# A helical minibinder for DNA-binding protein HU-beta

The target is DNA-binding protein HU-beta from Candidatus Kryptonia.

Target sequence: MTKTELVKILAEQIGLTVEEVERVIDGALAIIMDSLKKGDYVQIRGFGTFRVVKRKARIARNPKKGEIVPLDDRYVPDFKPTREFKQMVIESLRDRILEEKGLKPQSSDISAEEQQGSGEGETL

Starting binder: MSEKLKEAIATLSAAIKTGQKKLDEYEASGGSPDTKKEMKKAAEETLAAIIKFAFELAKDKEKEHQ

Predicted structure:
Amino acid sequence: MTKTELVKILAEQIGLTVEEVERVIDGALAIIMDSLKKGDYVQIRGFGTFRVVKRKARIARNPKKGEIVPLDDRYVPDFKPTREFKQMVIESLRDRILEEKGLKPQSSDISAEEQQGSGEGETL
Amino acid sequence: MSEKLKEAIATLSAAIKTGQKKLDEYEASGGSPDTKKEMKKAAEETLAAIIKFAFELAKDKEKEHQ
Repeated sequence: MTKTELVKILAEQIGLTVEEVERVIDGALAIIMDSLKKGDYVQIRGFGTFRVVKRKARIARNPKKGEIVPLDDRYVPDFKPTREFKQMVIESLRDRILEEKGLKPQSSDISAEEQQGSGEGETL
Repeated sequence: MSEKLKEAIATLSAAIKTGQKKLDEYEASGGSPDTKKEMKKAAEETLAAIIKFAFELAKDKEKEHQ
């Protein structure tokens, strides 16, 4: 889904024009970026927090033999979802993990709650 | 449609209208820090309202599987 598609859906649902909704959405995205450029954060209730985090230099991917060469420390943008948001995604995509491992839930009408809660393998 | 979903739609509509007003004030002030701060607050509330709307919409679709 693109921003343009999201804006169209919202405008239809709330009875405003695409232009009215798009202007506000673009403004919100711009203020998030500007806030992070200043080292500030943007917290959105029920969603998460846009913030900057420090990435410390450690070991270059291909260091010279016997030498530890730290890369420059830097601040990068980061998003920390709320616990509730993280859990929604984990639960929604659990069947995809099971299918990738060759494990399928067969529990539509038998103790489905028990299988959904405990049926995952230990490794991916 | 659930009452919570109707409420989320109304809240989102109000948040968008407030956001437009704060953007207008920001532009009229030439980008003053005070109007920028108010625009940031309006942006946070708009995004929170979008999320609440999405959550209530998903809940209503799940109830259709009874």

All structures and effects described here are predictions from a model, and none has been checked by experiment.

## Nonpolar contacts on both helices

The first mutant combines I9L and M39E, and its predicted affinity decreases sharply. In the starting design, Ile9 on the first helix rests against target Ile14, and Met39 on the second against target Ile31. The mutant cannot be placed reliably on the target. A carboxylate beside Ile31 could be costly, as could a reshaped side chain beside Ile14, but the edits cannot be judged separately. The starting design remains the incumbent, the best so far.

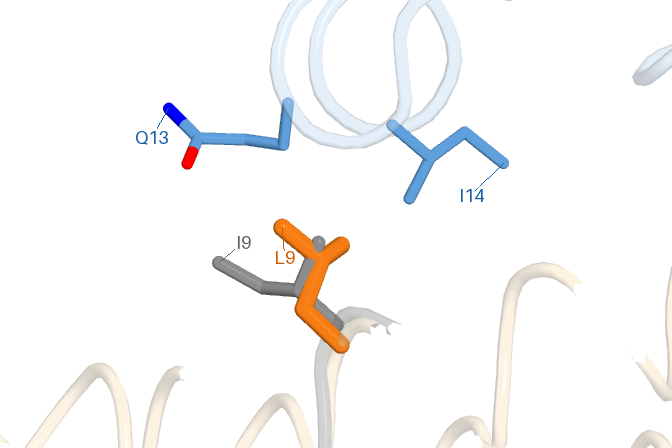
I9L near target Gln13 and Ile14, with the mutant laid onto the earlier pose, the old side chain in gray, the new one in orange and target residues in blue. Each close-up shows one of several predicted models, with close polar atoms joined by dashes; a bond that most other predictions lack is treated as absent in the text.

## The second helix along the target's strands

E45Q is computed to be unfavorable. Binder Glu45 forms a salt bridge with Arg45, in a target loop, whereas glutamine finds no lasting partner. The two side chains are nearly the same size, so the missing negative charge is the likely cause. Glutamate stays.

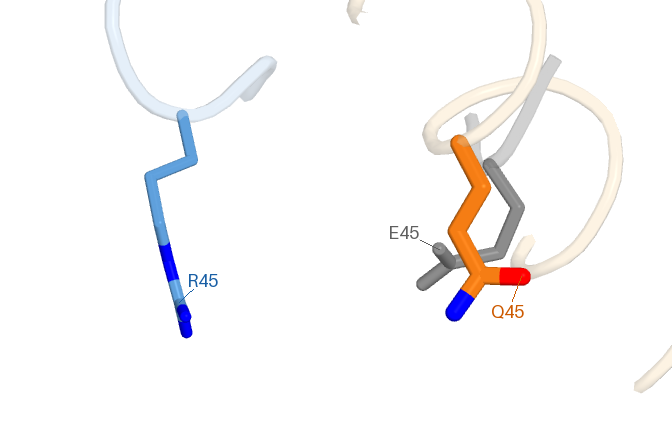
E45Q beside target Arg45.

With K40Q, the modelled interaction gets weaker. Binder Lys40 lies against target Ile31 and donates a hydrogen bond to the backbone of target Tyr41. Glutamine keeps only the Ile31 contact, perhaps because it is too short to reach that backbone. Elsewhere, binder Lys17 gains a contact with target Leu16, while binder Glu44 loses one with target Val42. The edit is dropped.

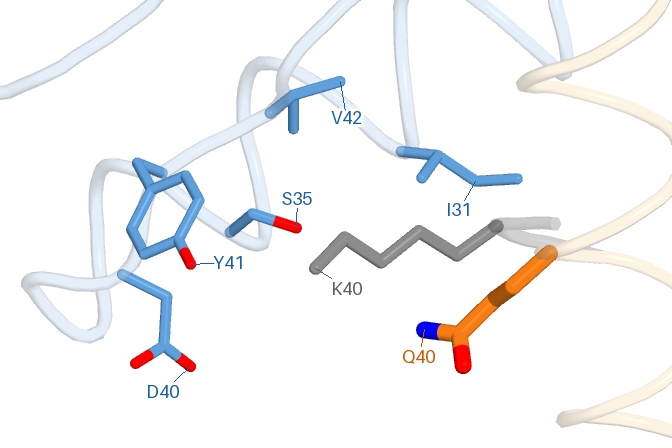
K40Q among target Ile31, Ser35, Asp40, Tyr41 and Val42.

L47A is predicted to destabilize the complex greatly. Binder Leu47 sits against target Ala28 and Ile44, spanning a helix and a strand. Alanine's methyl group presumably leaves this hydrophobic space unfilled, and no dependable binding arrangement emerges.

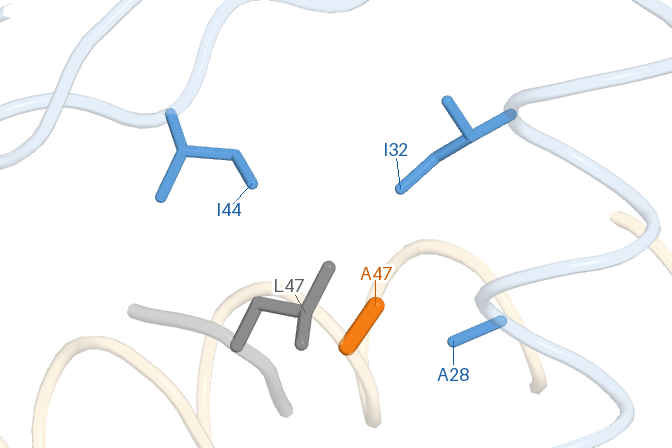
L47A with target Ala28, Ile32 and Ile44.

L47E, at the same position, also gives a far poorer predicted binder, again with an uncertain placement. Glutamate restores much of the bulk, but would bring a charge between target Ala28 and Ile44, with little to repay the loss of its surrounding water. Together these mutants suggest that the site needs both volume and nonpolar character. Leu47 is retained.

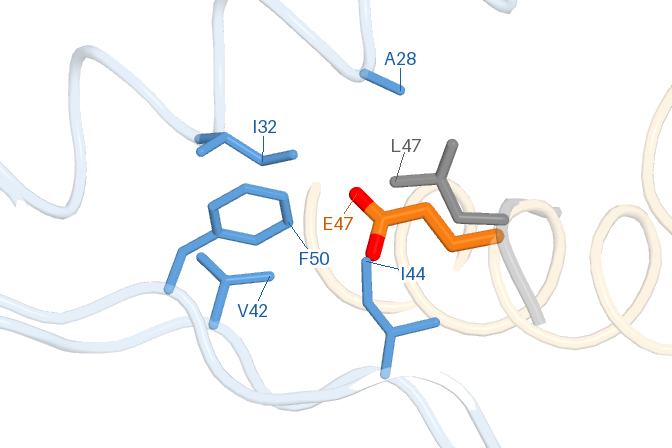
L47E laid onto the earlier pose, near target Ala28, Ile32, Val42, Ile44 and Phe50.

## Polar partners at the margins

Predicted affinity increases with I9K. Where binder Ile9 only touches target Ile14, lysine keeps that contact and adds a hydrogen bond to the backbone of target Gln13. Its hydrocarbon stem can apparently stand in for isoleucine while its amino group reaches a carbonyl oxygen. This mutant becomes the incumbent.

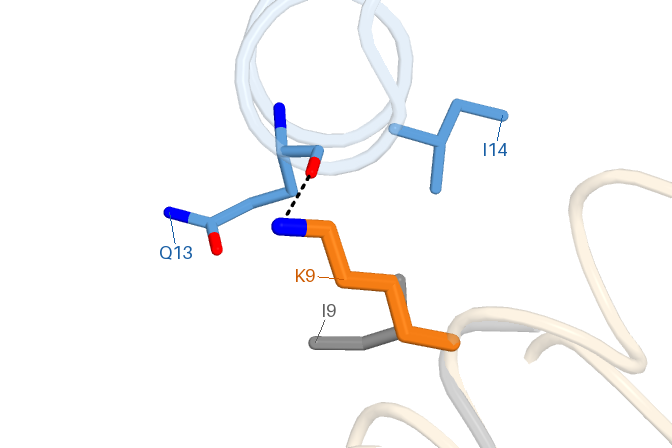
I9K beside target Gln13 and Ile14.

K36R is predicted to stabilize the complex. Binder Lys36 forms a salt bridge with target Asp34, close to the like charge of target Lys38. Arginine preserves both relationships, and also leans on target Ile31 and hydrogen-bonds to target Ser35. Its longer reach and broad guanidinium group probably let it serve several partners at once. The edit joins I9K in the incumbent.

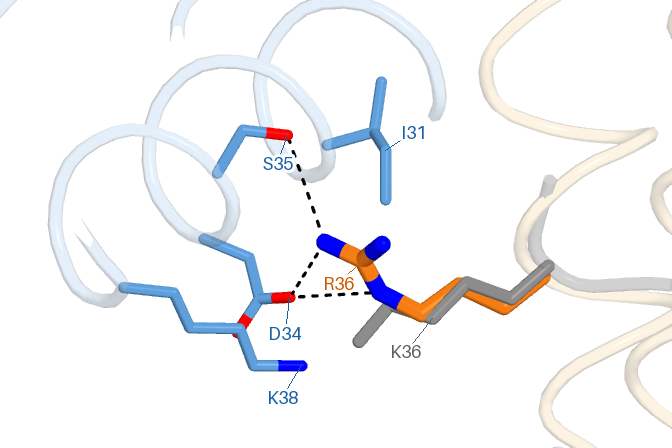
K36R with target Ile31, Asp34, Ser35 and Lys38.

K40E is computed to be strongly unfavorable. In the current incumbent, Lys40 makes a salt bridge with target Asp40 in addition to its Tyr41 backbone bond. Glutamate retains only the contact with target Ile31. Binder Arg36 also lets go of target Ile31 and Ser35, and binder Ala48 of target Arg45. Like glutamine, glutamate loses the backbone bond, and repulsion from Asp40 may add to the penalty. Lysine stays.

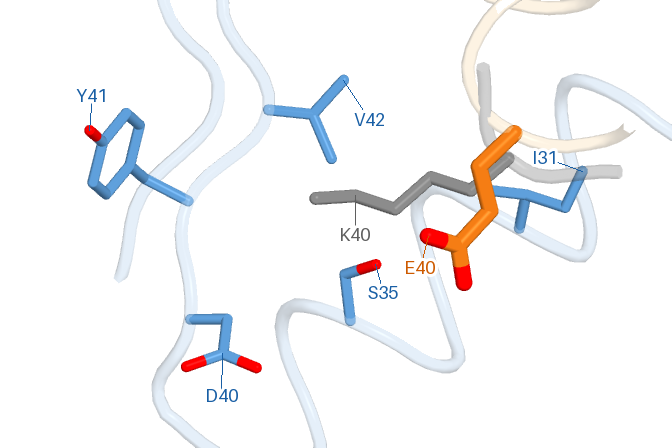
K40E among target Ile31, Ser35, Asp40, Tyr41 and Val42.

## The central target helix and the binder's tail

M39H leaves predicted affinity essentially unchanged. Histidine keeps methionine's contact with target Ile31, settles against target Gly27 and hydrogen-bonds to its backbone, which is accessible because glycine has no side chain. However, binder Leu23 and Thr46 both lose touch with target Val24. Gains and losses may cancel, and the incumbent keeps Met39.

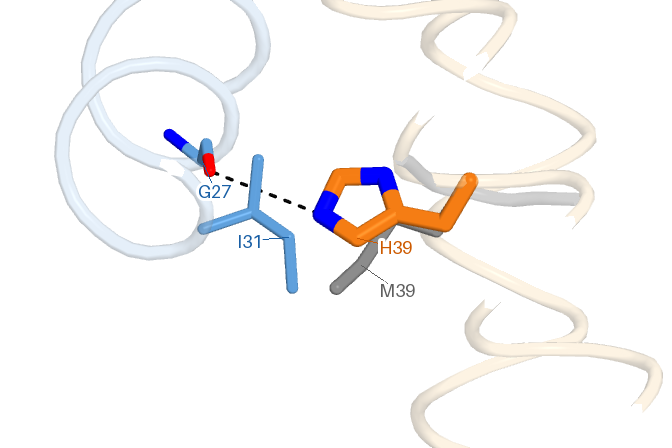
M39H beside target Gly27 and Ile31.

E62A makes no appreciable difference to the modelled interaction. Position 62 lies near the end of the binder's second helix, and neither glutamate nor alanine engages the target consistently. There is apparently little to gain or lose, and the edit is not adopted.

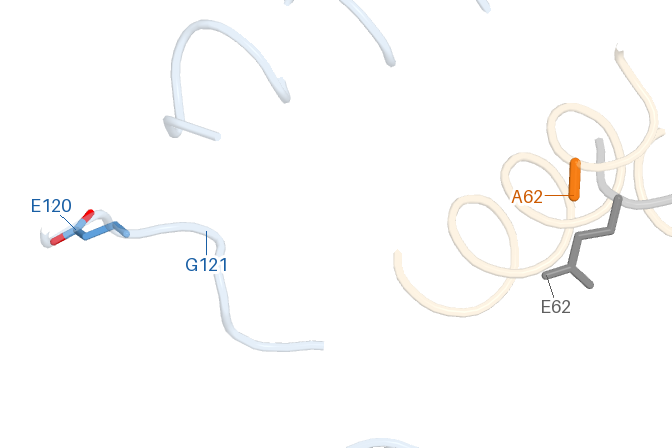
E62A with target Glu120 and Gly121.

The E27Q mutant is a poorer predicted binder. Glu27, on the binder's first helix, forms a salt bridge with target Arg23, and glutamine reduces this to a hydrogen bond. As with E45Q, a neutral amide seems an inadequate substitute for a carboxylate facing arginine. Glu27 is kept.

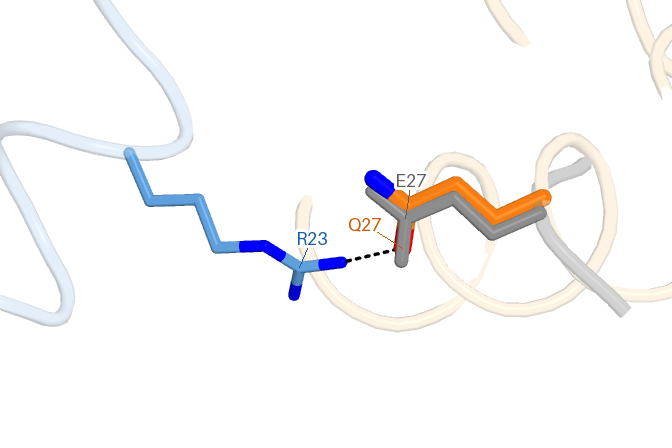
E27Q beside target Arg23.

## Around target Gln13 and Ile31

When M39H is paired with F53L, the modelled interaction gets stronger. His39 again adds contact and a backbone hydrogen bond at target Gly27 while staying against Ile31. Binder Phe53 rests on target Leu10 and Gln13, whereas leucine only grazes these residues and Ile14. Binder Leu57 now reaches target Gln13, and the hydrogen bond from binder Lys9 moves from the backbone of Gln13 to its side chain. Binder Leu23 loses its contact with target Val24.

Since M39H alone is neutral, the gain appears to depend on F53L, by itself or in concert with histidine. Leucine's own sparse contacts do not explain it, but removing the ring may let its neighbors fit better around Gln13. Both edits enter the incumbent.

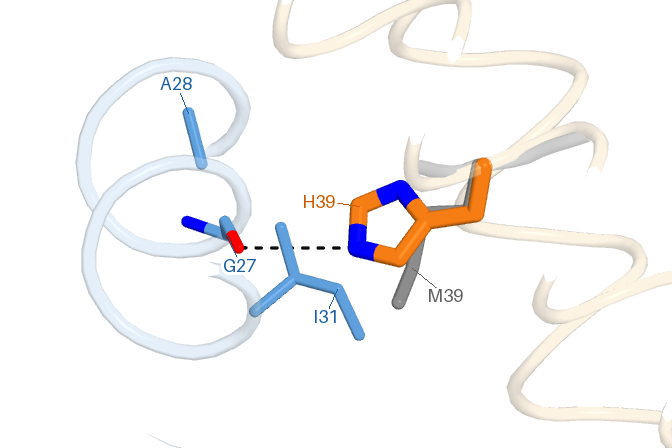
M39H, as part of the double mutant, with target Gly27, Ala28 and Ile31.

Predicted affinity decreases with R36F. Phenylalanine lies against target Ile31 and Asp34, but can reproduce neither arginine's salt bridge with Asp34 nor its hydrogen bond to Ser35. Binder His39 also loses its bond to the target's Gly27 backbone. Removing the like charge near target Lys38 evidently does not compensate for these polar losses, and Arg36 stays.

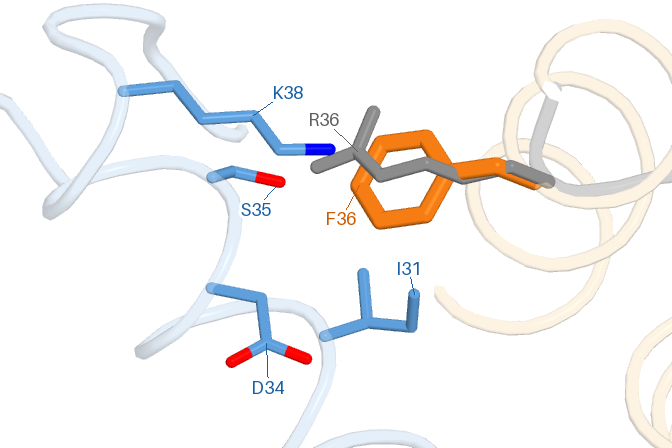
R36F with target Ile31, Asp34, Ser35 and Lys38.

L57Q is computed to be roughly neutral. Binder Leu57 touches target Gln13, and glutamine hydrogen-bonds to it instead, but binder Lys9 gives up its own bond to that residue. One donor seems merely to replace another, and the incumbent is unchanged.

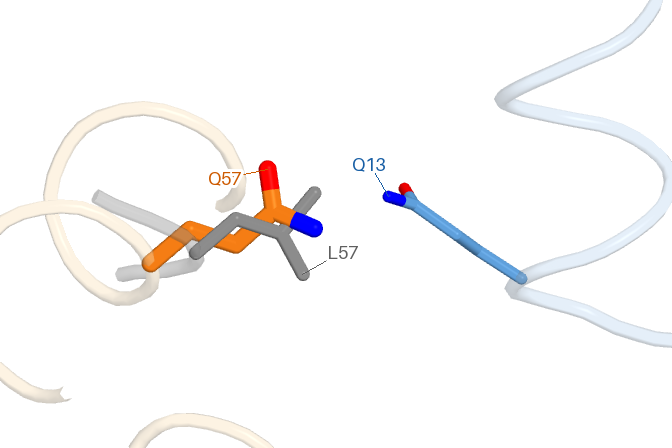
L57Q beside target Gln13.

## Small side chains facing the target

A43V is predicted to destabilize the complex. Binder Ala43 sits against target Ala28, and valine extends the contact to Ile31. Although binder Gln20 gains a bond to the backbone of target Glu20, binder His39 loses its Gly27 bond, binder Ile16 leaves target Val21, and binder Glu44 leaves target Ile44. These scattered changes suggest that the extra bulk shifts a closely fitted helix. Alanine is retained.

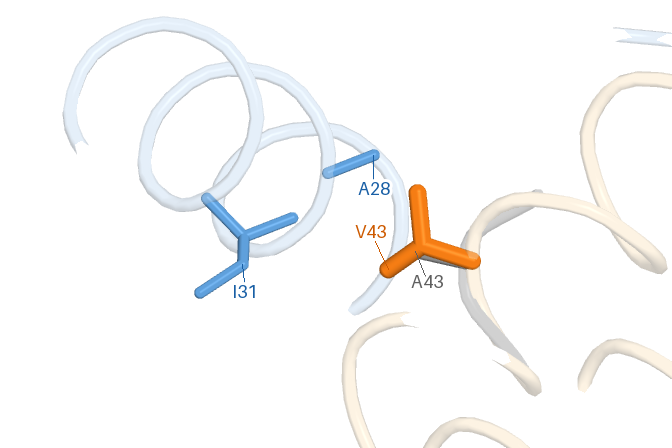
A43V beside target Ala28 and Ile31.

With S13L, the modelled interaction is about as strong as before. Serine, on the binder's first helix, only brushes target Ile14 and Leu16. Leucine makes fuller contact with Leu16, but binder Lys9 slips off target Ile14. This looks like an even trade of nonpolar contacts, and the edit is not carried forward.

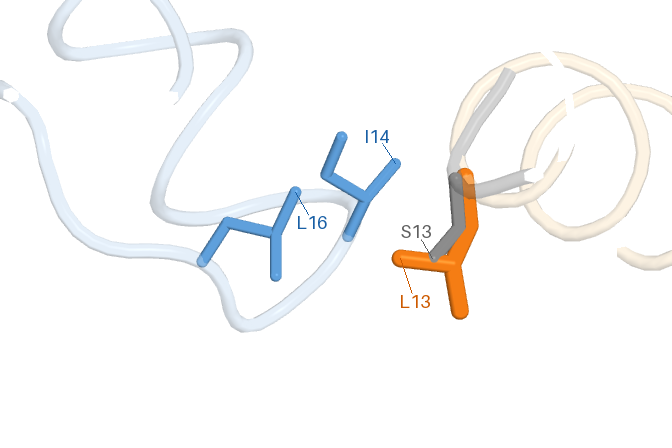
S13L near target Ile14 and Leu16.

Combining A43L with L53Q gives a much poorer predicted binder. Position 43 exchanges target Ala28 for Ile31, and position 53 loses its light contacts with target Leu10, Gln13 and Ile14. Binder Ile16 shifts from target Val21 to Ile14, binder Leu23 meets target Gly27, and binder Gln20 bonds to the target's Glu20 backbone. Meanwhile, binder Lys9 loses its Gln13 bond and Arg36 its Ile31 contact. Crowding at position 43 would agree with A43V, but the polar residue at 53 may also contribute. Neither edit is kept.

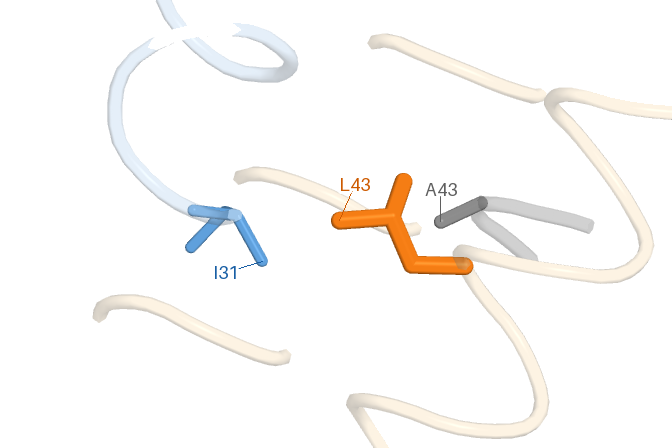
A43L beside target Ile31, with the old binder laid onto the new pose.

## The interface as a whole

The best design overall carries I9K, K36R, M39H and F53L. It is a far better predicted binder than the starting design, and its interface is modelled with confidence.

Final binder: MSEKLKEAKATLSAAIKTGQKKLDEYEASGGSPDTRKEHKKAAEETLAAIIKLAFELAKDKEKEHQ

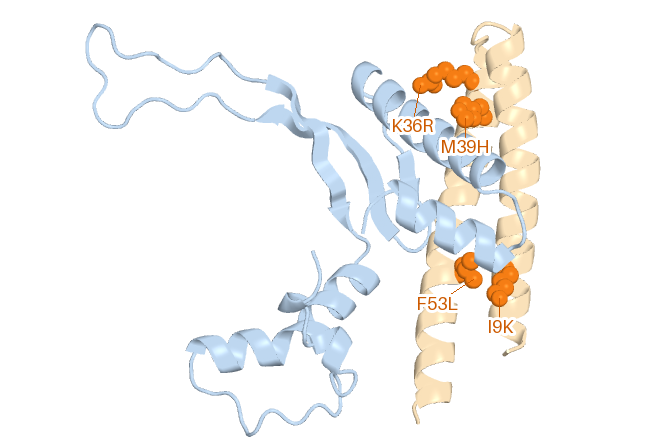
The final complex, with the target in pale blue, the binder in pale orange and the side chains that differ from the start as orange spheres.

The predictions favor a closely fitted nonpolar center. Binder position 47 needs a substantial hydrophobic side chain, such as leucine, against target Ala28 and Ile44, while position 43 does best with alanine. Binder Leu12, Ile16, Ile50 and Ile51 extend this surface over target Ile14, Val21, Val24, Ile25 and Phe47, though no mutant probes them. Leucine at 53 is preferred to phenylalanine, at least alongside His39, which is neutral on its own.

Around that center, the models favor complementary charges and long side chains with polar tips. Binder Glu27 and Glu45 pair with target Arg23 and Arg45. Binder Arg36 and Lys40 lie across target Ile31 to reach Asp34 and Asp40, with hydrogen bonds to Ser35 and the Tyr41 backbone, respectively. Binder Lys9 similarly covers target Ile14 while bonding to Gln13. The substitutions tried at binder positions 13, 57 and 62 matter little.

The changes to avoid, according to these predictions, are shrinking or charging position 47, enlarging position 43, removing or reversing the salt-bridging charges, and adding a local contact at the expense of established ones nearby.